# Reading a nanobody interface on a DUF3173 protein

The target is a DUF3173 domain-containing protein from Bacillota, and the sequence used here may be a single domain of it.

Target sequence: MGTTICKDDLIKIGYKKYQAVNLIREAKAIMVQKGCPYYNNKRLGRVPRDVVESILGVSLSEEAGGASQ

The site is mostly helical. One stretch of the target supplies Gln19, Asn22, Leu23, Glu26, Ile30, Gln33 and Lys34. Another supplies Val51, Ser54, Ile55 and Leu56, then gives way to a loop at Gly57.

The binder is a 124-residue nanobody with three binding loops, CDR1 to CDR3. Numbering runs sequentially along each chain, without an antibody scheme.

Starting design: QVQLQESGGGLVQAGGSLRLSCAASGRTSSINGMGWFRQAPGKEREFVAAINLSLDVTYDADSVKGRFAISRDNAKNTVYLQMNSLKPEDTAVYYCAAASSGFQLWEEESYDYWGQGTQVTVSS

Predicted complex (target, then binder):
Amino acid sequence: MGTTICKDDLIKIGYKKYQAVNLIREAKAIMVQKGCPYYNNKRLGRVPRDVVESILGVSLSEEAGGASQ
Amino acid sequence: QVQLQESGGGLVQAGGSLRLSCAASGRTSSINGMGWFRQAPGKEREFVAAINLSLDVTYDADSVKGRFAISRDNAKNTVYLQMNSLKPEDTAVYYCAAASSGFQLWEEESYDYWGQGTQVTVSS
């Protein structure tokens, strides 16, 4: 798993579709708030992985290639 | 287990200000979000403001935007709600809440721990 993450990556790890969609949406809003207007784009599907991990409070790097609940 | 202790509520005239505090104690290293909700008489409890403790990102409800501000101290165990330009419709019991995840902090279902609430009454 690279330095960015998309909803399909999150679903592969074991998140439900609505959780994955909302995580990406929340991460984009955070990036805009931090001064990165590039992320104010509904068609953009990838966000920084570290922002998603910070939203959740967990690391996602150990989940690469496996299902988890 | 996390315990939350609210303080700072009271009676204030319309247009006035109050500052609510919420101190978290116990196993606070597991907390990644803290927030404020309120419940007016005869109404459902509603989101007011929240902060993601890892990102220092804040959220506020449209009804309080520009008037209320959530903040925290450097220890990350205490959050504050600065309430300015208070209106009679802000009268409610204000609840502090804490969550292990910082995800969807505007949803009361995201929160694992709740304070007992503090009354804020705004007279006209």
């Amino acid at each position: 798993m690279g330095t960015t993450i998309c909803k399909d990556d999150l679903i592969k790890i074991g998140y439900k579709k609505y959780q994955a969609v909302n995580l990406i949406r929340e991460a984009k809003a955070i990036m805009v708030q931090k001064g990165c207007p590039y992320y104010n784009n509904k068609r953009l599907g990838r966000v920084p992985r570290d922002v998603v991990e910070s939203i959740l409070g967990v690391s996602l790097s150990e989940e690469a290639g496996g299902a988890s609940q | 287990q996390v315990q939350l202790q609210e303080s700072g509520g009271g009676l204030v005239q319309a247009g006035g200000s109050l500052r609510l505090s919420c101190a978290a104690s116990g196993r606070t290293s597991s907390i990644n979000g803290m927030g404020w909700f309120r419940q007016a008489p005869g109404k459902e409890r509603e989101f007011v403001a929240a902060i993601n403790l890892s990102l220092d990102v804040t959220y506020d409800a449209d009804s309080v935007k520009g008037r209320f501000a959530i903040s925290r101290d450097n220890a990350k165990n205490t959050v504050y709600l600065q309430m300015n330009s208070l209106k009679p419709e802000d009268t409610a019991v204000y609840y502090c809440a804490a969550a292990s995840s910082g995800f969807q902090l505007w949803e009361e279902e995201s929160y694992d721990y709740w304070g007992q609430g503090t009354q804020v009454t705004v007279s006209s």

Each step mutates the best design so far. All structures and binding effects here come from computer predictions, and none has been measured.

## CDR2 and CDR1

Step 1. Binder Leu55 rests against target Ser54 and Ile55, while the binder's own Ser54 grazes target Ser54. What does Ser54→Gln/Leu55→Val do to predicted binding?

Result: Predicted binding weakens sharply, and the pair is dropped. The model finds no reliable placement for the binder. Valine may fall short of the surface, or glutamine may crowd it, but the two effects cannot be separated.

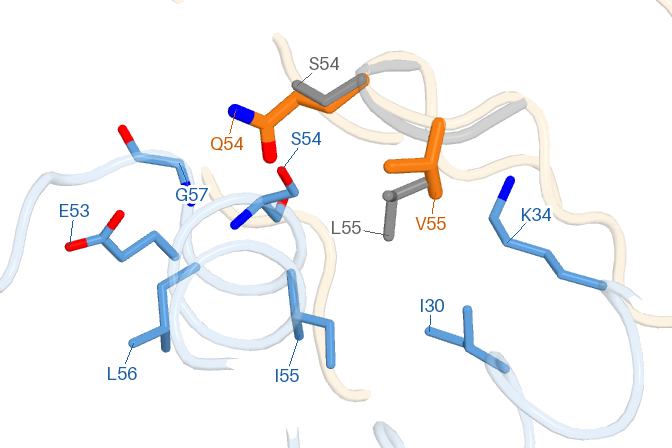
Ser54→Gln/Leu55→Val overlaid on the earlier pose, with old side chains gray, new ones orange and target residues, including Ser54 and Ile55, blue. Each close-up shows one of several predicted models, with close polar atoms joined by dashes; only those that persist from model to model count as bonds in the text.

Step 2. Binder Ile31, in CDR1, has no consistent contact with the target. Following Ile31→Leu, how does the binder compare with the best design so far?

Result: It is predicted to bind better, and Leu31 is kept. Leucine makes no lasting contact either, so the contacts do not explain the gain.

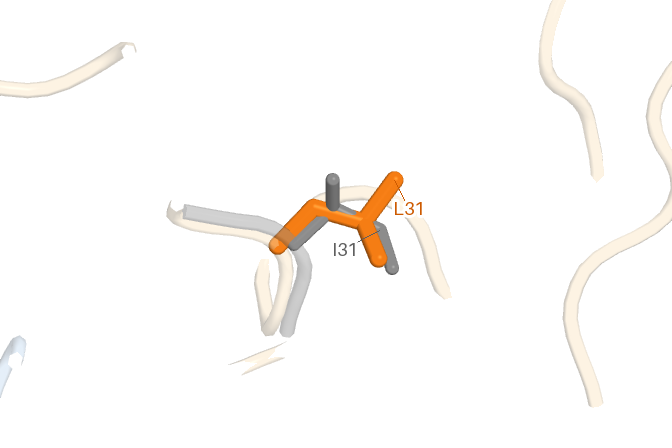
Ile31→Leu, with no target residue near enough to draw.

## CDR3 along the target backbone

Step 3. The backbone of binder Gly102 hydrogen-bonds to that of target Ile55. If the Gly102→Asp variant were made, would its modelled grip loosen?

Result: Yes, its predicted grip loosens greatly, and glycine stays. No dependable pose emerges. With the backbones so close, there is probably little room for a side chain.

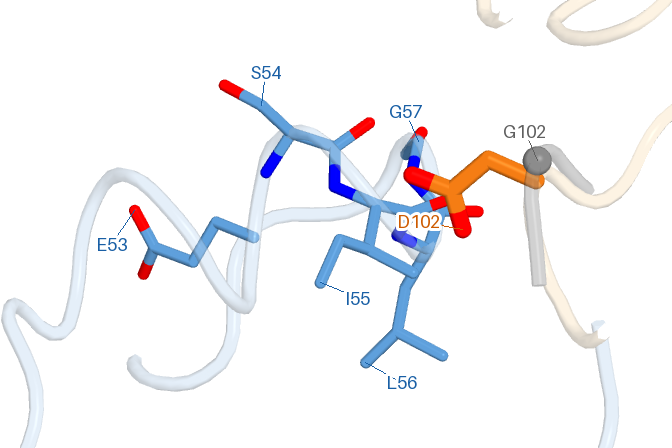
Gly102→Asp overlaid on the earlier pose, beside target Ser54, Ile55 and Leu56.

Step 4. Binder Phe103 lies against target Gln19, Asn22, Leu23, Glu26 and Ile55, sharing a backbone hydrogen bond with the last. Binder Ser100 brushes target Leu56. What does Ser100→Gln/Phe103→Trp do to computed binding?

Result: Computed binding is much weaker, and neither mutation is kept. The binder has no convincing pose. Tryptophan's double ring may overfill the space that phenylalanine occupies, though glutamine could share the blame.

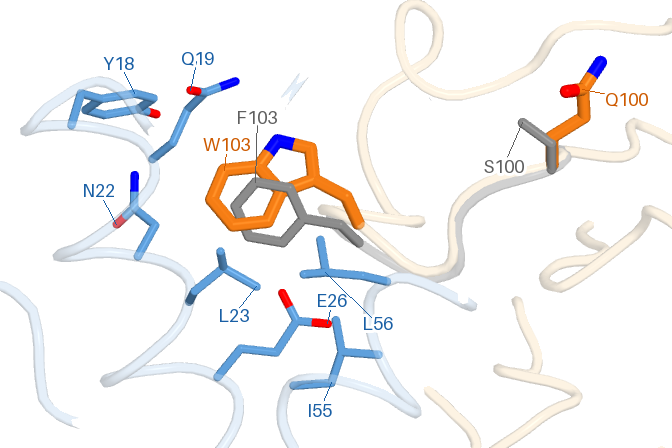
Ser100→Gln/Phe103→Trp overlaid on the earlier pose, near target Asn22, Leu23, Glu26 and Leu56.

Step 5. Binder Gly102 meets target Ile55 backbone to backbone, and asparagine resembles aspartate without the charge. Following Gly102→Asn, how does the binder compare?

Result: It is predicted to bind far worse and cannot be placed reliably, so glycine remains. Since a neutral side chain also fails, charge alone is unlikely to explain step 3.

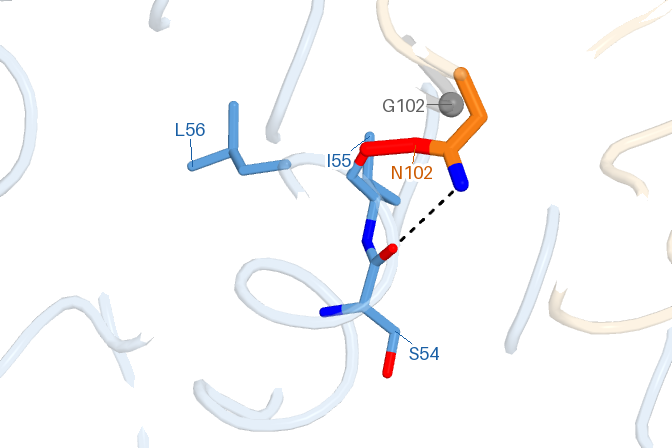
Gly102→Asn beside target Ser54, Ile55 and Leu56.

## Between target Glu26 and Ile55

Step 6. Binder Asn52, in CDR2, makes only glancing contact with target Ser54 and Ile55. Would an Asn52→Ile variant be expected to lose grip?

Result: No, its predicted grip tightens, and Ile52 is carried forward. Isoleucine lightly touches target Glu26, Ile30, Ser54 and Ile55. Binder Ser54 gains a hydrogen bond to the backbone of target Ser54, while binder Phe103 loses its backbone bond to target Ile55. A nonpolar side chain plausibly suits the nearby target isoleucines better than an amide, which is costly to shield from water.

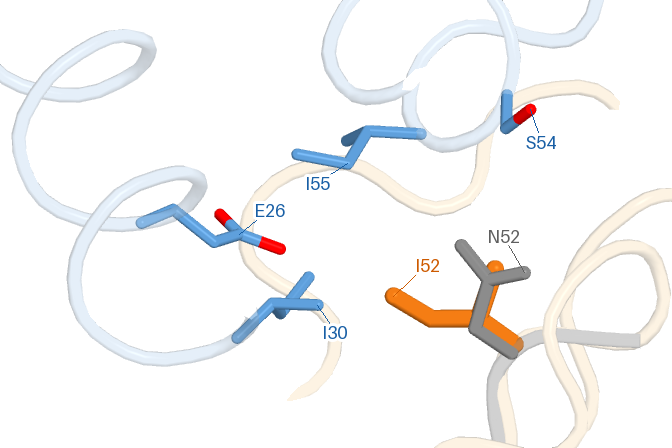
Asn52→Ile among target Glu26, Ile30, Ser54 and Ile55.

Step 7. Binder Gly102 still has its backbone bond to target Ile55. What does Gly102→Phe, which adds a nonpolar ring, do to modelled binding?

Result: Modelled binding falls steeply, with no trustworthy pose, and the mutation is discarded. Charged, polar and aromatic replacements all fare badly, suggesting a need for glycine's small size or its unusual backbone freedom.

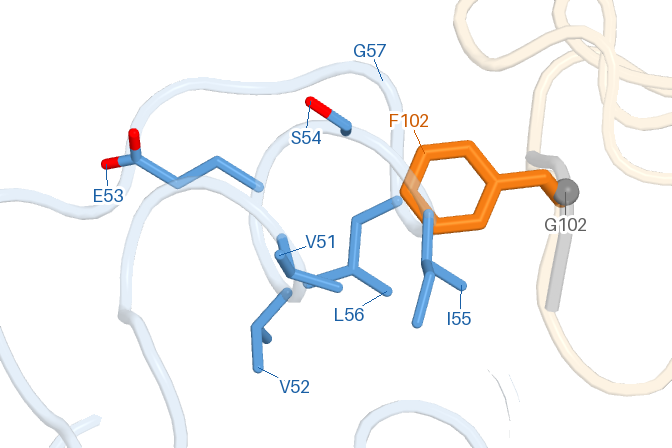
Gly102→Phe overlaid on the earlier pose, against target Val51 through Gly57.

Step 8. Binder Trp106, in CDR3, leans on target Glu26. Following Trp106→Tyr, how does the binder compare with the best design so far?

Result: It is predicted to bind comparably, so tryptophan stays. Tyrosine only skims target Glu26, and binder Tyr59 loses its hydrogen bond to that residue, while binder Phe103 gains packing against it. These shifts may roughly cancel.

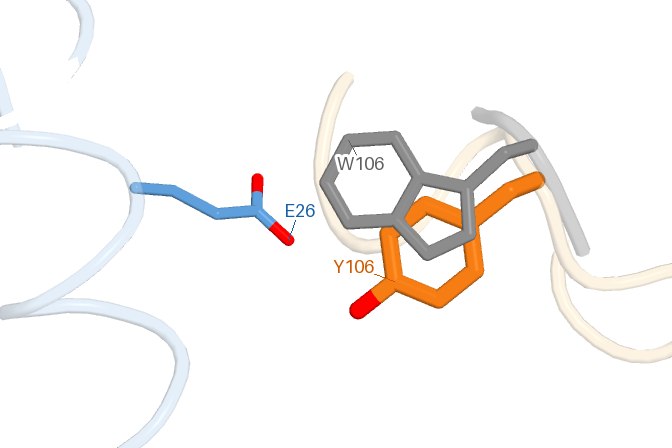
Trp106→Tyr beside target Glu26.

## Around target Ile30 and Leu56

Step 9. Binder Val57 sits against target Ile30, and the backbone of binder Gln104 hydrogen-bonds to target Glu26. If the Val57→Ala/Gln104→Leu variant were made, would its computed grip loosen?

Result: Yes, its computed grip is far looser, and the pair is set aside. No clear pose is found. Alanine offers less nonpolar surface, and leucine might disturb CDR3, but this step isolates neither.

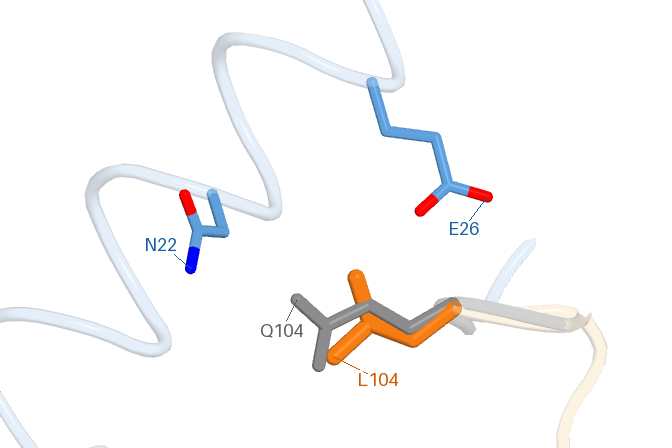
Gln104→Leu overlaid on the earlier pose, near target Asn22 and Glu26.

Step 10. Binder Val57 contacts target Ile30, while binder Ser101 just reaches target Ile55 and Leu56. What does Val57→Tyr/Ser101→Thr do to predicted binding?

Result: It weakens predicted binding greatly, and both mutations are dropped. Tyrosine lies against target Ile30 and Gln33, and threonine presses on target Leu56. The added contacts do not explain the loss, though either larger side chain might strain the fit.

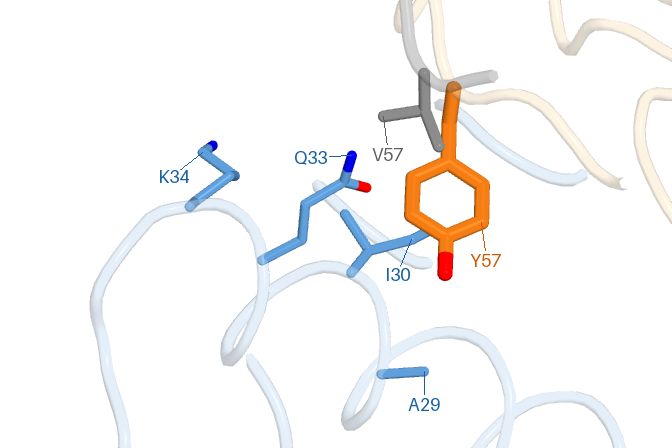
Val57→Tyr near target Ile30, Gln33 and Lys34.

Step 11. Binder Ile52 grazes target Glu26, Ile30, Ser54 and Ile55, and binder Tyr59 hydrogen-bonds to target Glu26. Following Ile52→Met/Tyr59→His, how does the binder compare?

Result: It is predicted to bind far worse and is not kept. The nanobody adopts a different pose, with methionine against target Glu26 and Ile55. Histidine bonds to the backbone of target Ile55 and rests on target Leu56. The pair may fit the earlier arrangement poorly, but neither mutation can be singled out.

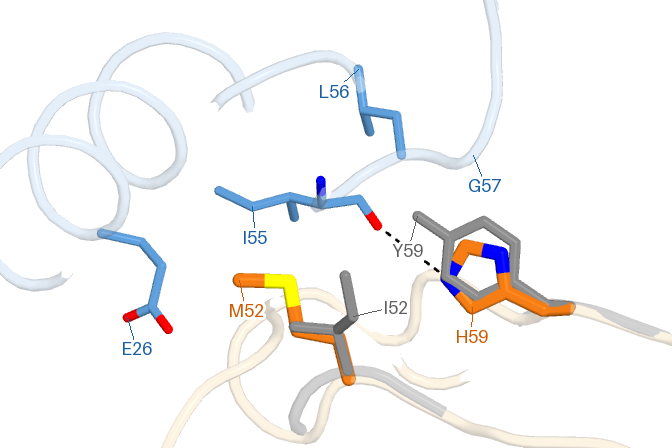
Ile52→Met/Tyr59→His near target Glu26, Ile55 and Leu56, with the old binder overlaid on the new pose.

## CDR2 and CDR3 beside target Ile55

Step 12. Binder Ile52 has only faint contacts with target Glu26, Ile30, Ser54 and Ile55. Would Ile52→Gly, which removes the side chain, loosen the modelled grip?

Result: Yes, the modelled grip loosens severely, no reliable pose remains, and isoleucine is retained. Its side chain may fill space or support CDR2 more than its light contacts suggest. Glycine could also make the loop too flexible.

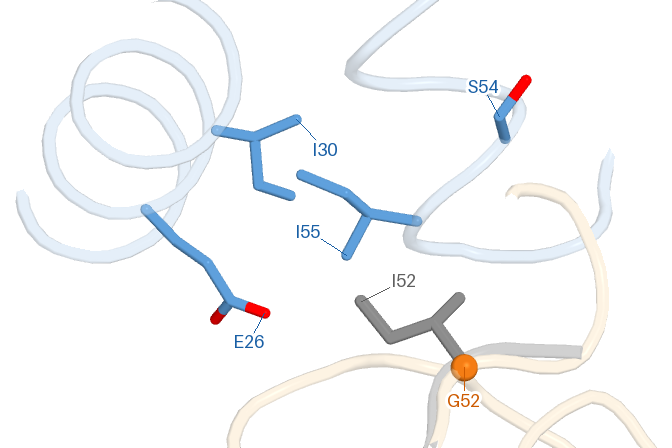
Ile52→Gly overlaid on the earlier pose, facing target Glu26, Ile30, Ser54 and Ile55.

Step 13. Binder Ser101 lightly meets target Ile55 and Leu56. What does Ser101→Tyr do to computed binding?

Result: Computed binding drops sharply, so serine stays. Tyrosine settles against target Leu56, but binder Leu55 loses its packing on target Ile55. Extra bulk here may shift the rest of the interface, a reading also consistent with the threonine in step 10.

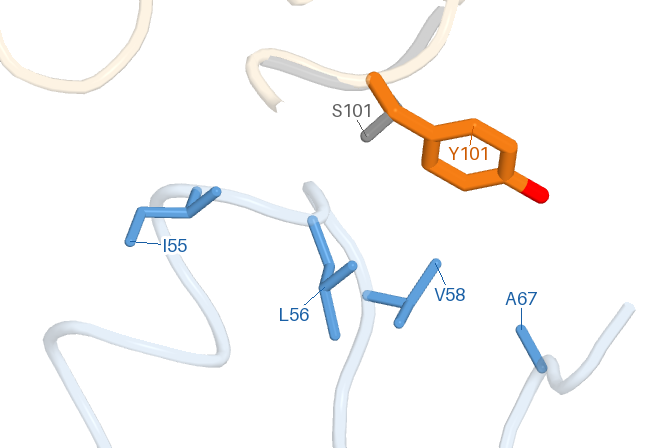
Ser101→Tyr near target Ile55, Leu56, Val58 and Ala67.

Step 14. Binder Ile52 skims target Glu26, Ile30, Ser54 and Ile55. Following Ile52→Ala, which leaves a methyl group, how does the binder compare with the best design so far?

Result: It is expected to bind far worse, again without a convincing pose, and alanine is rejected. Alanine lacks glycine's flexibility, so lost side-chain volume is the likelier explanation for both losses.

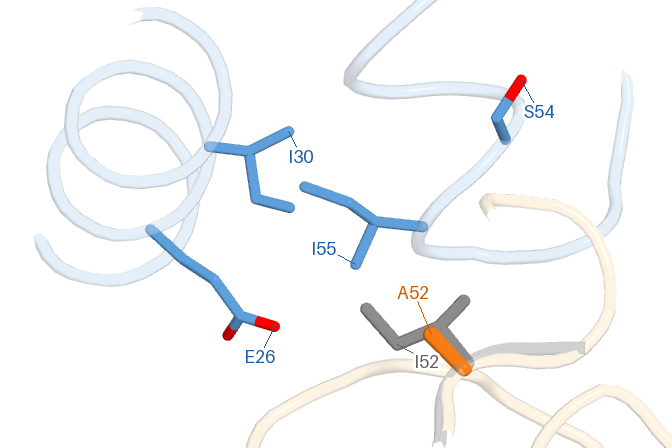
Ile52→Ala overlaid on the earlier pose, facing target Glu26, Ile30, Ser54 and Ile55.

Step 15. Binder Ile52 brushes that same patch around target Ile55, and binder Ser100 just reaches target Leu56. If the Ile52→Leu/Ser100→Arg variant were made, would its predicted grip loosen?

Result: No, its predicted grip tightens, and both mutations are carried forward. Leucine nestles against target Ile55, while arginine only grazes target Leu56. Binder Leu55 shifts its packing from target Ile55 to Ile30. Binder Phe103 gains packing on target Glu26 as binder Tyr59 loses its hydrogen bond there. Leucine branches farther from the backbone than isoleucine and may fit better, but arginine could also contribute.

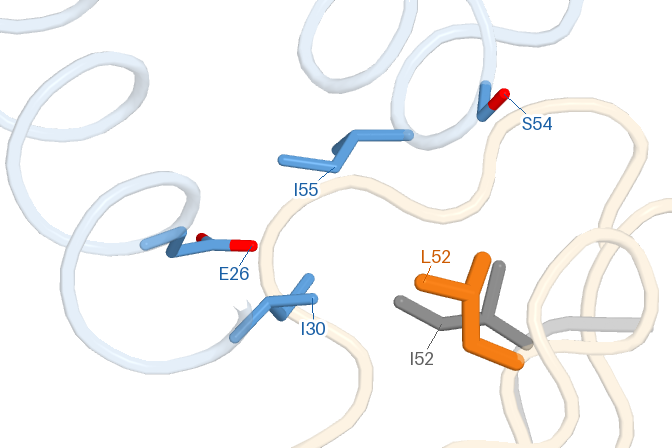
Ile52→Leu among target Glu26, Ile30, Ser54 and Ile55.

## The helical face and the adjoining loop

Step 16. The ring of binder Phe103 spans target Gln19, Asn22, Leu23, Glu26 and Ile55. What does Phe103→Ile do to modelled binding?

Result: Modelled binding is much weaker, and phenylalanine stays. Isoleucine lies against target Leu56 instead. Binder Tyr59 regains its bond to target Glu26, and binder Gln104 meets target Asn22, without making up the loss. Nonpolar character alone seems insufficient. Alongside the less clear-cut tryptophan result, this points to a flat ring of phenylalanine's size.

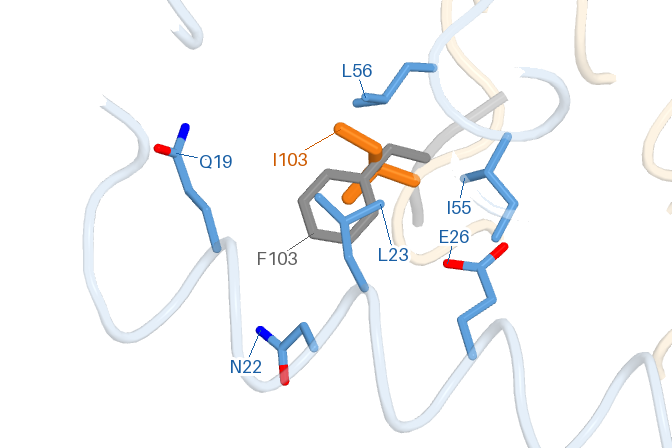
Phe103→Ile with target Gln19, Asn22, Leu23, Glu26, Ile55 and Leu56.

Step 17. Binder Asn32, in CDR1, hydrogen-bonds to the backbone of target Ser54 and Ile55. Following Asn32→Met, how does the binder compare?

Result: It is predicted to bind far worse, so asparagine remains. Methionine touches target Gly57 but makes none of those bonds, and binder Ser54 loses its packing against target Ser54. Backbone groups near a helix end often lack hydrogen-bond partners, and asparagine's amide probably provides what methionine cannot.

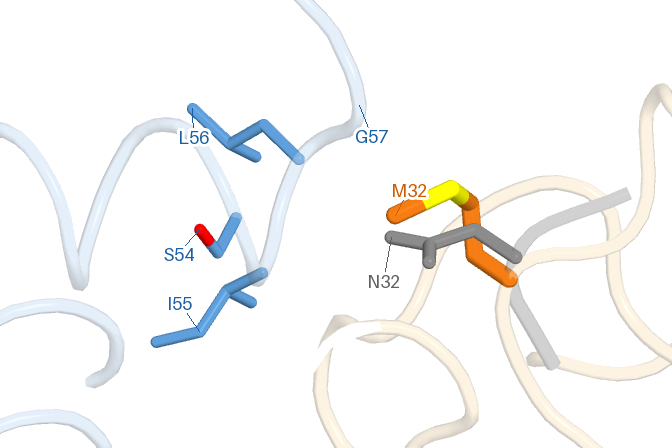
Asn32→Met beside target Ser54, Ile55, Leu56 and Gly57.

## CDR2 over target Ile30

Step 18. Binder Val57 rests on target Ile30. If Val57→Ala were made alone, would the computed grip loosen?

Result: Yes, the computed grip loosens greatly, and valine is kept. Alanine still contacts target Ile30, and the backbone of binder Thr58 gains a hydrogen bond to target Gln33, but binder Phe103 loses its packing on target Glu26. Valine may act as a spacer that seats both loops. This mutation could by itself account for the loss in step 9.

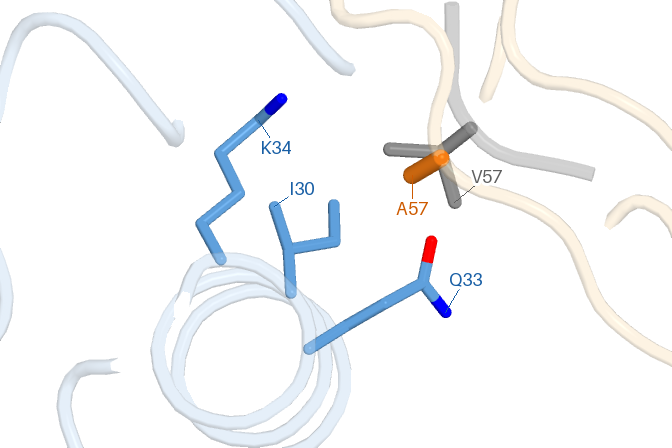
Val57→Ala near target Ile30, Gln33 and Lys34.

Step 19. Binder Leu55 lies against target Ile30 and Ser54, and its backbone hydrogen-bonds to target Lys34. What does Leu55→Met do to predicted binding?

Result: Nothing notable; predicted binding holds steady, and leucine stays. Methionine preserves those contacts and adds packing against target Lys34 and Val51. Either nonpolar side chain seems to serve, with methionine's flexibility perhaps offsetting its longer reach.

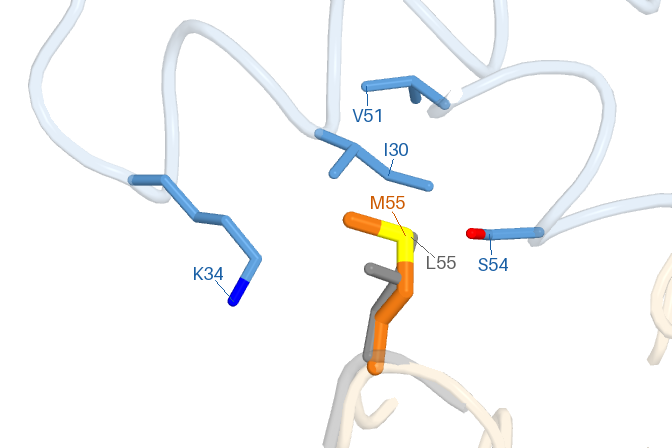
Leu55→Met among target Ile30, Lys34, Val51 and Ser54.

## The whole interface

The best design overall comes from step 15 and carries Ile31→Leu/Asn52→Leu/Ser100→Arg relative to the start. It is predicted to bind far better than the starting design, and its interface is modelled with confidence.

Final design: QVQLQESGGGLVQAGGSLRLSCAASGRTSSLNGMGWFRQAPGKEREFVAAILLSLDVTYDADSVKGRFAISRDNAKNTVYLQMNSLKPEDTAVYYCAAARSGFQLWEEESYDYWGQGTQVTVSS

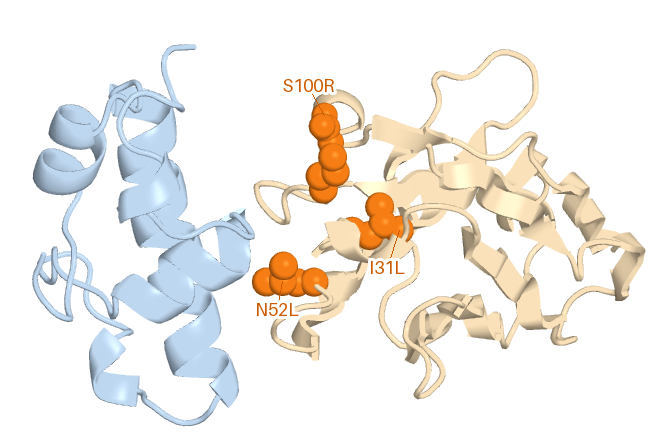
The final complex, with the target pale blue, the binder pale orange and the side chains changed from the start as orange spheres.

The predictions favor a binder that meets the target backbone at Ser54 and Ile55. On the binder, that means an amide at Asn32, a small polar side chain at Ser54 and no side chain at Gly102. Next to the glycine, the ring of binder Phe103 bridges the target's helical stretches. Binder Trp106 and the backbone of binder Gln104 engage target Glu26, and tyrosine is tolerated at position 106.

In CDR2, the predictions favor nonpolar side chains of particular sizes: leucine or isoleucine at 52 beside target Ile55, leucine or methionine at 55, and valine at 57 against target Ile30. Binder Leu31 helps without a steady contact, while the separate value of binder Arg100 is unknown.

The predictions argue against shrinking binder positions 52 or 57, adding bulk at 101, or replacing Asn32, Gly102 or Phe103. They also give no reason to pursue extra contact for its own sake, since every variant that newly packs against target Leu56 is predicted to bind far worse.